Substitutions in a nanobody against a peptidylprolyl isomerase

The target is a peptidylprolyl isomerase from Hypocreales.

Target sequence, possibly a single domain: MGVTKTTHTAGNGAQPSNGDTVTIEYTGYLKDPSKPNNKGDKFDSSVGRGDFVVKIGVGQVIKGWDEGVTKMKVGEKATLDISSDYGYGAKGFPGHIPPNSDLIFDVELKNVKK

Starting nanobody, numbered sequentially along the chain: QVQLQESGGGLVQAGGSLRLSCAASGSGGPLIVRGWYRQAPGKQRELVAVILDSTTYYADSVKGRFTISRDNAKNTVYLQMDSLRPEDTAVYYCNAKYSLVAPYEYWGQGTQVTVSS

This is the structural model for those sequences.
Amino acid sequence: MGVTKTTHTAGNGAQPSNGDTVTIEYTGYLKDPSKPNNKGDKFDSSVGRGDFVVKIGVGQVIKGWDEGVTKMKVGEKATLDISSDYGYGAKGFPGHIPPNSDLIFDVELKNVKK
Amino acid sequence: QVQLQESGGGLVQAGGSLRLSCAASGSGGPLIVRGWYRQAPGKQRELVAVILDSTTYYADSVKGRFTISRDNAKNTVYLQMDSLRPEDTAVYYCNAKYSLVAPYEYWGQGTQVTVSS
């Protein structure tokens, strides 16, 4: 199914192209339809550690981020609903992400550097 | 370039303890996910313990006997191994990632742990 982006705060800045460096604040949850906003257990967050800086659109992050974040603009806050095949797939990540987990990420795109 | 260096392995009698260390250098930022894996001869590498921020996970075979911890000031992660058994004999590898969303994993060279009866 891929990734579905729901925008909560519109951005008005630059939109990243593949290969751009992005600065992101995020919180990731296992998707759990029985919970409010489908947010199950939190497995990771950049909040309190400093923002995450990475090249986007080039496979340095999970596929759902490469496709979802490149559709955002600087200043945008959004939720990415990511199917497991766009996340960690059947492998998951032991102890934190079970096999075949769908994911919910709250993300804010804070900066893009070309 | 990120480099991971394990230390603290060796020979120990069953029931004994060892503490493994894994120092990281050359990273451009914090290594958020740190872990320990092990591989016995003829077996697949298996997860032993992982730490993400303050959240820990242990394989069932070591739960209650092994403790993973980290010292961010030294960029070092530890594995305290208590009540060691001969089946814990393996090469122990440390592992790191910048975050869960980053696919690339960094690996140490490994340190041998041998538990004799």

All structures and effects on binding were computed rather than measured, and reflect how a structure prediction model judged each interface.

The first variant made Tyr57Leu in the binder's CDR2. The tyrosine had no assignable contacts, since the starting design could not be placed reliably on the target. Predicted affinity fell. The variant's placement was also uncertain, so contacts could not explain the loss.

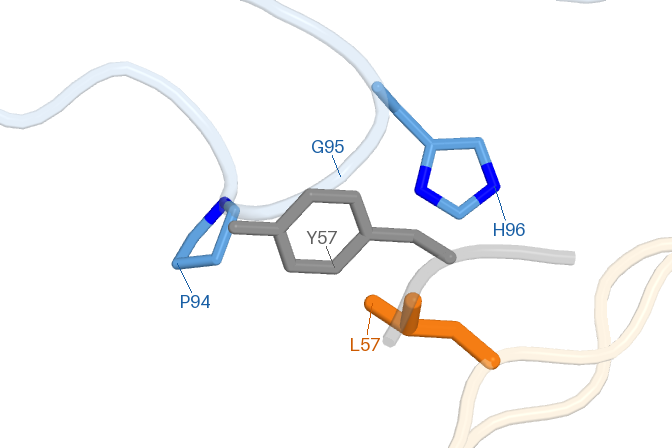
Tyr57Leu near Pro94, Gly95 and His96, with the old side chain gray, the new one orange and the target's residues blue. Dashes in these pictures mark polar contacts in a single prediction; a bond that most other predictions lack is treated as absent in the text.

Asp53Ser changed another CDR2 residue whose partners were still unknown. Predicted binding was essentially unchanged. Removing the charge did not settle the binding mode, and the starting design remained the running best.

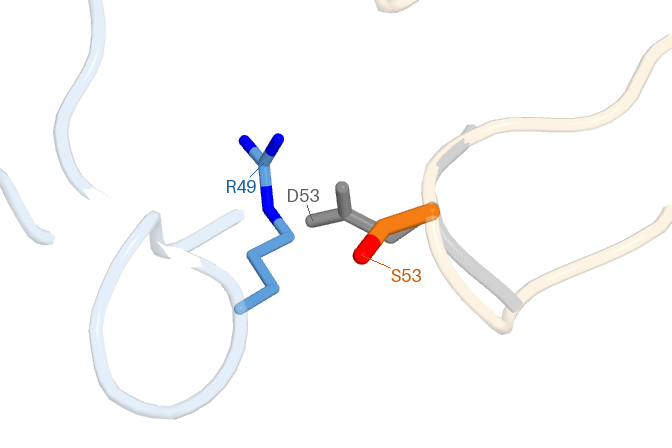
Asp53Ser near the target's Arg49, with the old binder laid onto the new pose.

Lys97Val replaced a long, charged CDR3 side chain, likewise without known contacts. This variant came out ahead in the prediction and became the running best. A credible pose emerged, with the valine against the target's Phe93. A compact nonpolar group plausibly suited that ring in this version of the loop.

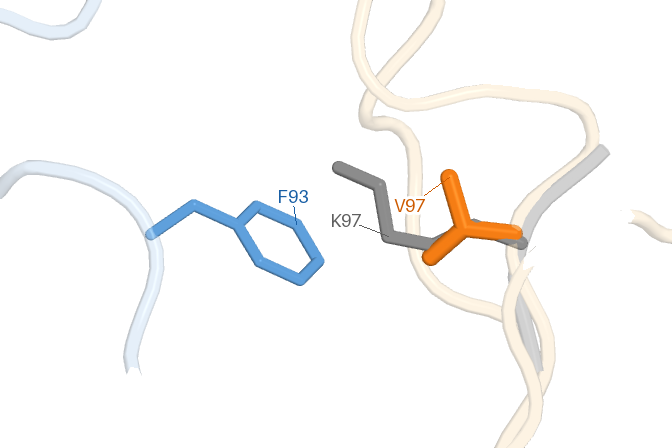
Lys97Val beside the target's Phe93.

Val101Met altered a CDR3 valine nestled among the target's Tyr26, Phe52, Trp65 and Phe105, with a backbone-to-backbone hydrogen bond to target Ile62. Predicted binding was reduced. The pose became uncertain again, suggesting that methionine was too long for this aromatic pocket.

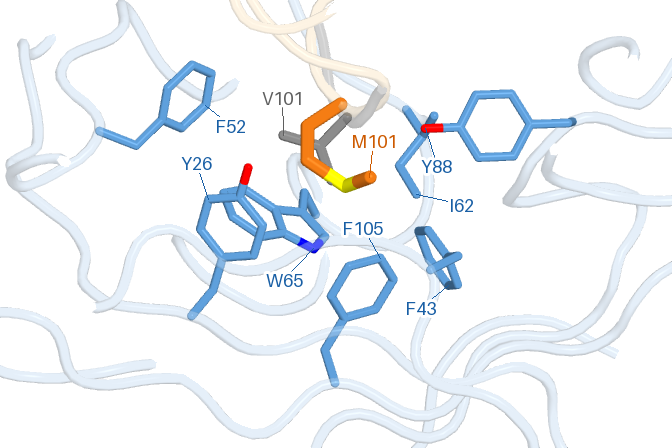
Val101Met among target residues including Tyr26, Phe52, Ile62, Trp65 and Phe105.

Next door, Leu100Ile replaced a leucine that touched the target's Phe43, Phe93, His96 and Ile97 and hydrogen-bonded through its backbone to target Tyr88. Predicted affinity rose, and the substitution joined the running best. Isoleucine kept those interactions and added packing against the target's Asp44 and Tyr88. The two side chains are isomers, so branching closer to the backbone probably gave a better fit.

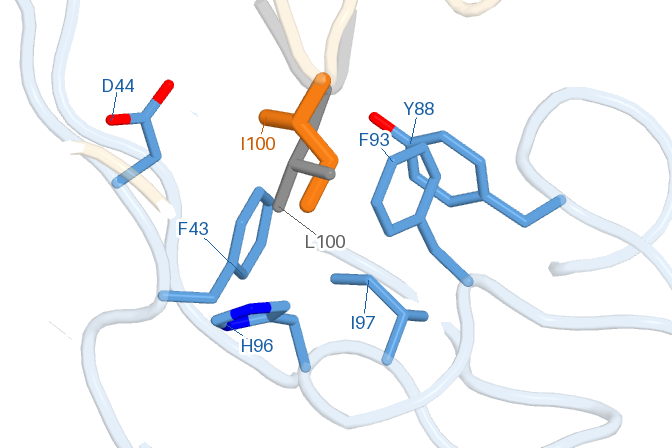
Ile100 from the Leu100Ile substitution among the target's Phe43, Asp44, Tyr88, Phe93, His96 and Ile97.

Ile100Gln and Val101Ala together changed the isoleucine lying against the target's Phe43, Tyr88 and Phe93 and the valine in the aromatic pocket. Predicted affinity fell steeply. No reliable pose remained. Adding a polar amide while shrinking its neighbour probably weakened the hydrophobic anchor, though the two effects could not be separated.

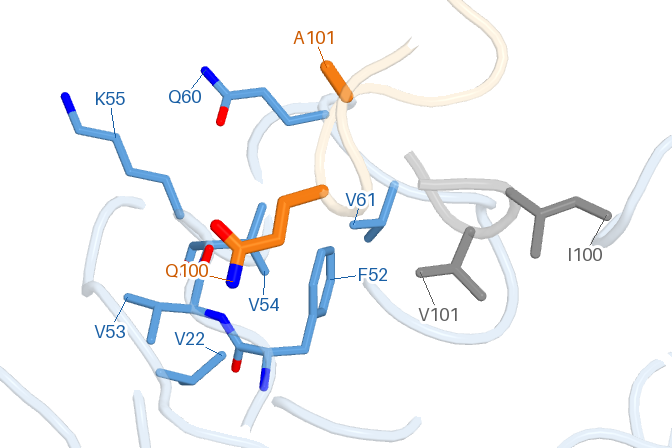
Ile100Gln and Val101Ala, laid onto the earlier design's pose, with target residues including Phe52, Gln60 and Val61.

Tyr57Asn was paired with Val97Glu; the tyrosine had rested on the target's Gly95 and the valine on its Phe93. The pair came out behind in the prediction. Both contacts survived, and Asn57 added a hydrogen bond to the Gly95 backbone. However, binder Ile100, Val101 and Pro103 lost the target's His96, Tyr26 and Phe93, respectively. The new bond apparently did not make up for looser packing.

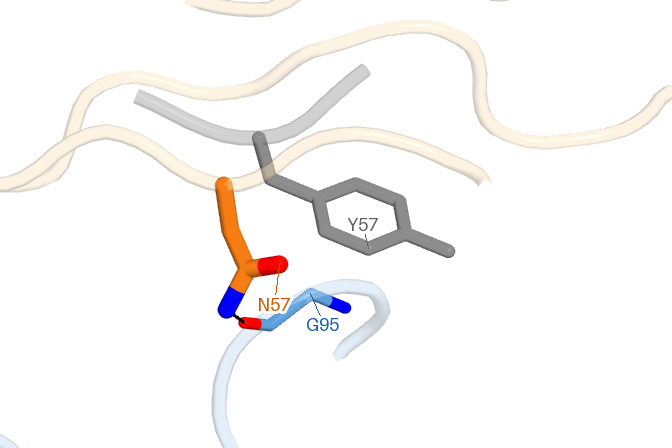
Tyr57Asn beside the target's Gly95.

Val101Leu returned to the valine enclosed by the target's Tyr26, Phe52, Trp65 and Phe105. Predicted binding was reduced. Leucine touched all these rings, but its backbone bond to target Ile62 gave way to packing, and binder Val97 and Pro103 left target Phe93. As with methionine, extra bulk seemed to keep the loop from seating properly.

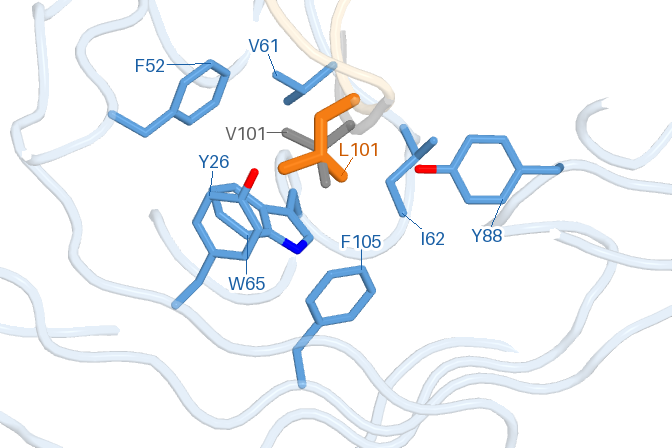
Val101Leu among target residues including Tyr26, Phe52, Ile62, Trp65 and Phe105.

Asp53Tyr and Ser99Trp came next. The aspartate had formed a salt bridge with the target's Arg49, while the CDR3 serine hydrogen-bonded to target Tyr26 and touched target Phe52. Predicted affinity fell. Tyr53 bonded to the target's Asp44, Trp99 spread across its Tyr26, Ser46, Arg49 and Phe52, and CDR3 gained backbone hydrogen bonds. Yet the salt bridge and serine bond were gone, and binder Ile100 lost the target's His96 and Ile97. Those losses may have outweighed the gains.

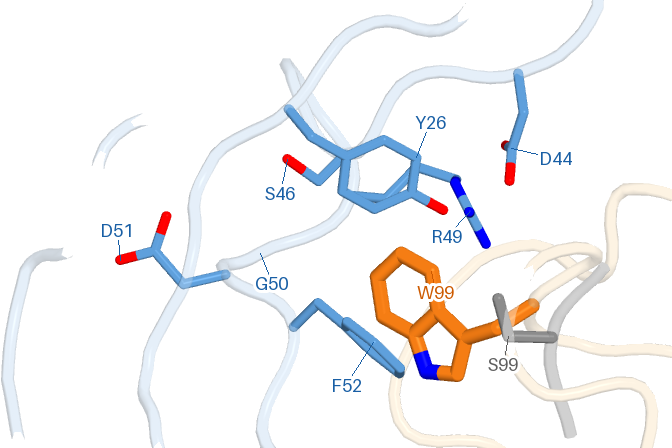
Ser99Trp with target residues including Tyr26, Asp44, Ser46, Arg49 and Phe52.

In CDR1, Ile32Thr and Val33Ser replaced residues lying against the target's Arg49 and Phe93, respectively. The variant came out behind in the prediction. Thr32 hydrogen-bonded to Arg49, Ser33 still touched Phe93, and binder Tyr98 reached target Phe52. The smaller polar pair perhaps buried less nonpolar surface.

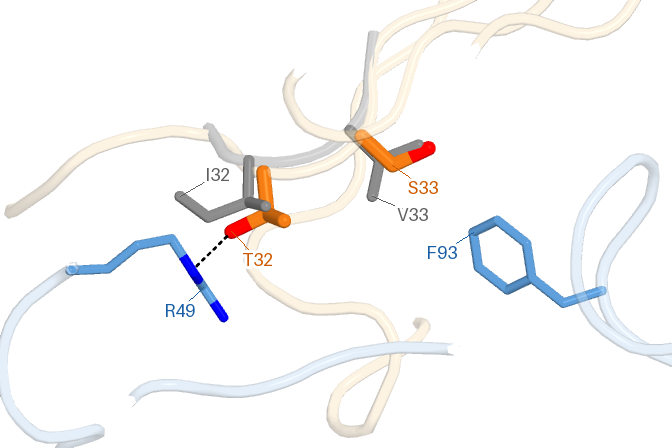
Ile32Thr and Val33Ser beside the target's Arg49 and Phe93.

Val97Lys and Pro103Ile changed two CDR3 residues that both leaned on the target's Phe93. Predicted binding was improved, making this the running best. The restored lysine only grazed Phe93, whereas Ile103 lay along the target's Gln60, Val61 and Ile62 and formed a backbone-to-backbone hydrogen bond with Gln60. Binder Val50, Tyr57 and Val101 gained the target's Phe93, Pro94 and Ile62, respectively, although Ile100 lost target His96 and Val101 lost target Tyr26. Replacing proline frees a backbone NH and relaxes the loop, a plausible explanation, but neither substitution was tested alone in this setting.

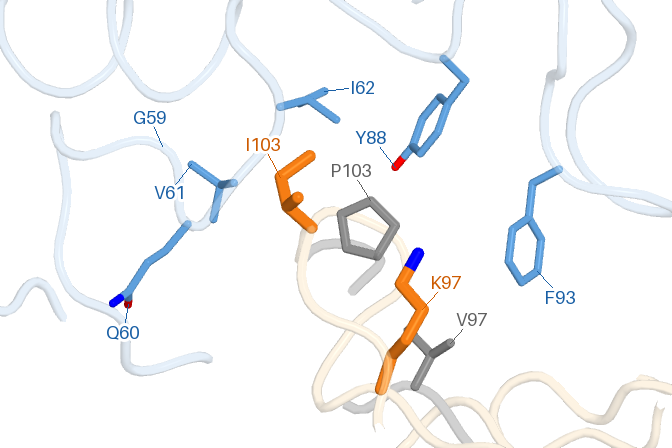
Pro103Ile and Val97Lys with target residues including Gln60, Val61, Ile62 and Phe93.

Thr55Ser and Glu105Trp involved a CDR2 threonine that only brushed the target's His96 and a CDR3 glutamate with no lasting partner. Predicted affinity rose, and both were carried forward. Ser55 sat against His96 and hydrogen-bonded to it, while Trp105 met the target's Phe93. Either the polar bond or the aromatic packing could have helped.

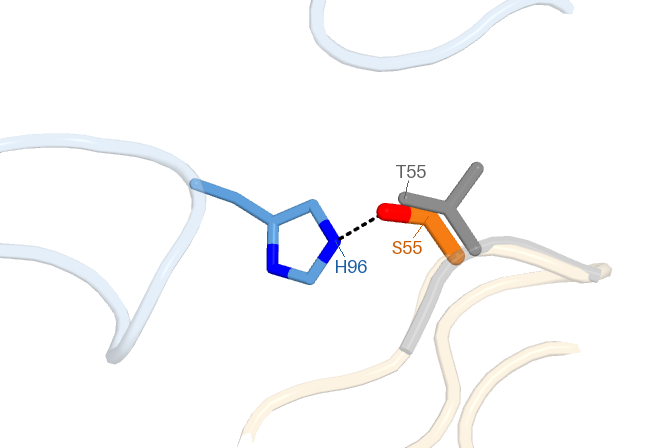
Thr55Ser beside the target's His96.

Gly28Met and Ile32His changed a CDR1 glycine without a regular target contact and the isoleucine resting on the target's Arg49. Predicted binding stayed about level, and neither was kept. Met28 found no partner, while His32 hydrogen-bonded to the target's Asp44 and Arg49. Other contacts shifted both ways, including binder Ile100 leaving target Tyr88, so gains and losses may have cancelled.

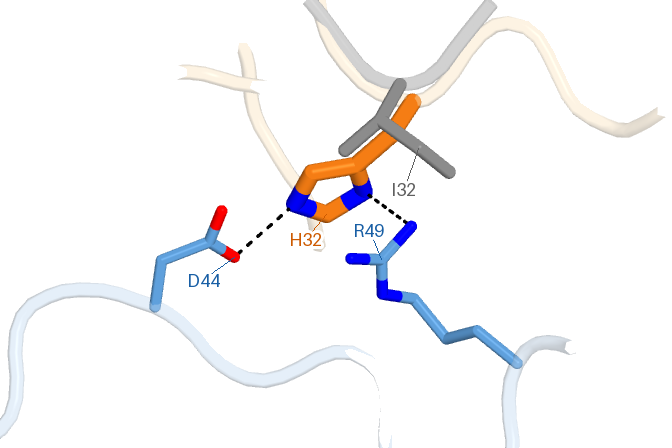
Ile32His beside the target's Asp44 and Arg49.

Leu52Val and Ser99Asn altered the CDR2 leucine touching the target's Asp44 and His96 and the serine bonded to its Tyr26. Predicted binding was reduced. Asn99 preserved the serine's interactions, but Val52 traded Asp44 for target Phe93, and binder Ile100 lost its packing on target Tyr88. A small shift in seating may have been responsible, with neither substitution singled out.

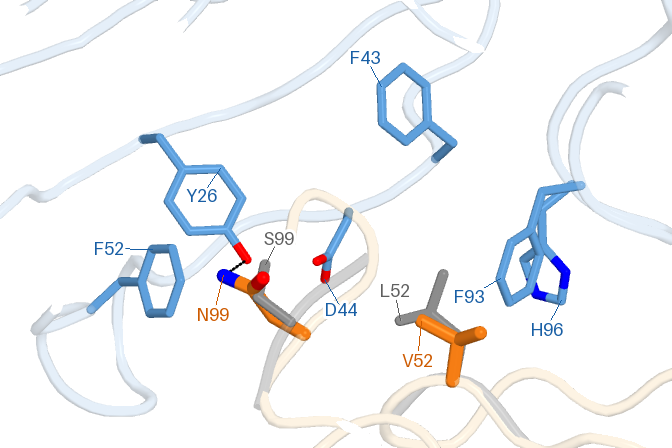
Leu52Val and Ser99Asn with target residues including Tyr26, Asp44, Phe52, Phe93 and His96.

Tyr57Ile replaced the ring that now covered the target's Pro94 and Gly95. The variant came out far behind in the prediction. Isoleucine kept only Gly95, binder Val50, Leu52 and Ile100 each lost packing, and binder Asp53 approached the like-charged target Asp44. Aromatic rings stack well on proline, and this one may have steadied the whole of CDR2.

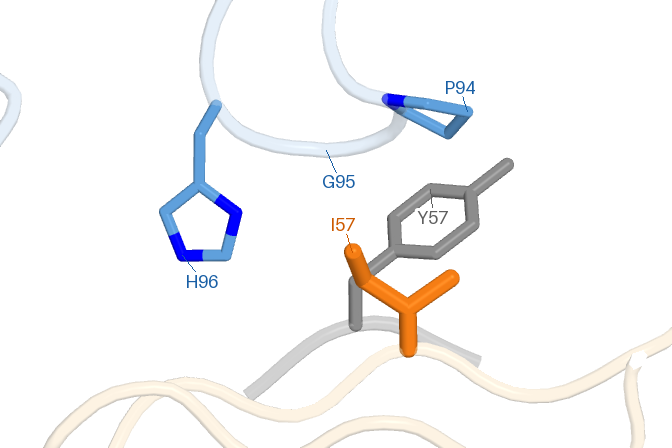
Tyr57Ile beside the target's Pro94, Gly95 and His96.

Tyr57Lys put a flexible, charged chain in place of the same ring over the target's Pro94 and Gly95. Predicted affinity dropped sharply. Pro94 was again lost, and binder Val50 left target Phe93. Length evidently could not stand in for tyrosine's flat face.

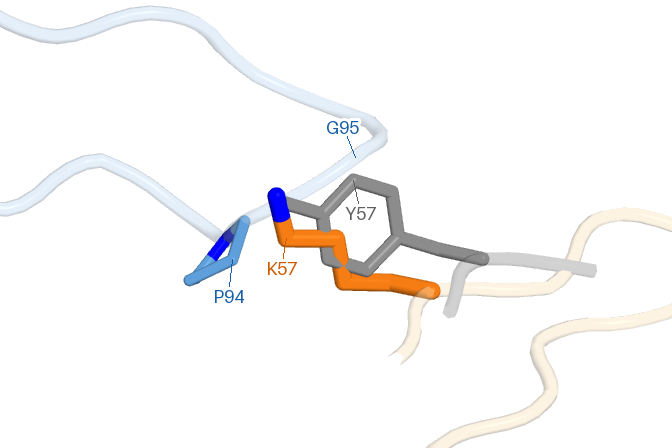
Tyr57Lys beside the target's Pro94 and Gly95.

Tyr57Phe and Ile100Leu changed that tyrosine along with the isoleucine touching the target's Phe43, Asp44, Tyr88, Phe93 and Ile97. Predicted binding was greatly reduced. Phe57 retained the target's Pro94 and Gly95, but Leu100 kept only Phe43, Phe93 and the backbone bond to Tyr88. Binder Leu52 also left Asp44 as binder Asp53 drew near that like charge. The result fitted the earlier preference for isoleucine, though a role for tyrosine's hydroxyl could not be excluded.

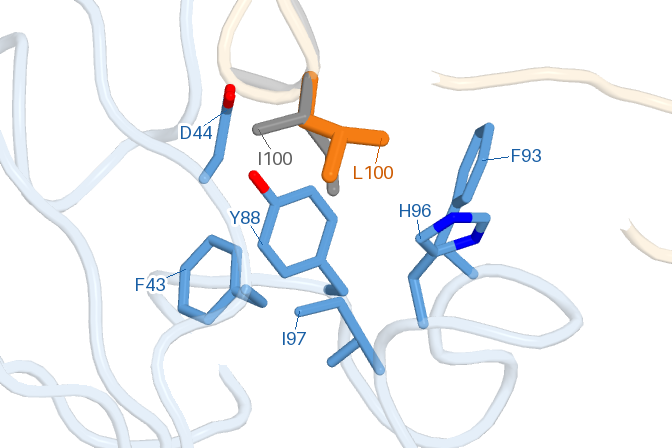
Ile100Leu among the target's Phe43, Asp44, Tyr88, Phe93, His96 and Ile97.

Asp53Gly and Tyr98Arg replaced the aspartate paired with the target's Arg49 and a CDR3 tyrosine that skimmed its Phe52. Predicted affinity fell. Arg98 lay against Phe52, while Gly53 had no persistent contact. Losing the salt bridge was a plausible cost, but it was not isolated.

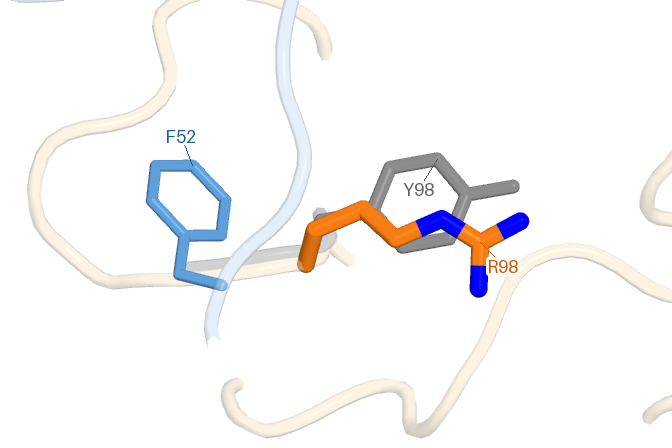
Tyr98Arg beside the target's Phe52.

The best design overall carried Thr55Ser, Leu100Ile, Pro103Ile and Glu105Trp, with position 97 back at lysine. It came out far ahead of the start in the prediction, with a confidently modelled interface.

Final sequence: QVQLQESGGGLVQAGGSLRLSCAASGSGGPLIVRGWYRQAPGKQRELVAVILDSSTYYADSVKGRFTISRDNAKNTVYLQMDSLRPEDTAVYYCNAKYSIVAIYWYWGQGTQVTVSS

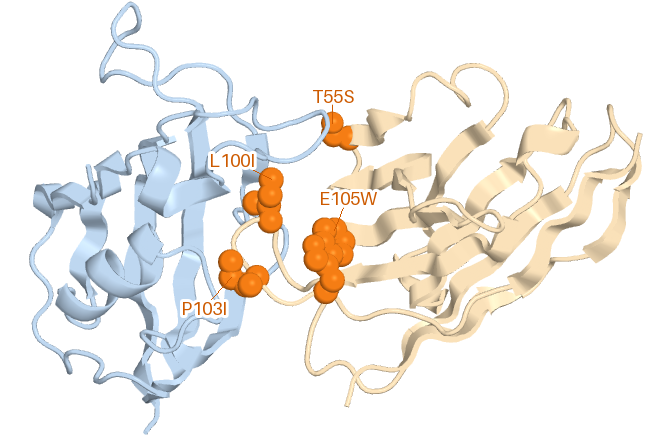
The whole final complex, with the target pale blue, the binder pale orange and side chains that differ from the start as orange spheres.

For this target, the predictions favored a closely fitted hydrophobic CDR3. The clearest preferences were isoleucine at binder position 100, against the target's Phe43, Tyr88, Phe93 and Ile97; valine at 101, among its Phe52, Ile62, Trp65 and Phe105; and, in CDR2, tyrosine at 57 over its Pro94 and Gly95.

Evidence from paired substitutions also favored binder Ile103 along the target's Gln60 to Ile62, Trp105 on its Phe93, Ser55 bonded to its His96, Ser99 bonded to its Tyr26, and Asp53 paired with its Arg49. The preference at binder position 97 seemed to depend on the rest of the loop.

The predictions argued against enlarging binder residue 101, using leucine at 100, or replacing the ring at 57 with a nonaromatic side chain. Trading nonpolar residues for polar ones also brought no predicted gain when it supplied new hydrogen bonds at positions 32 and 57.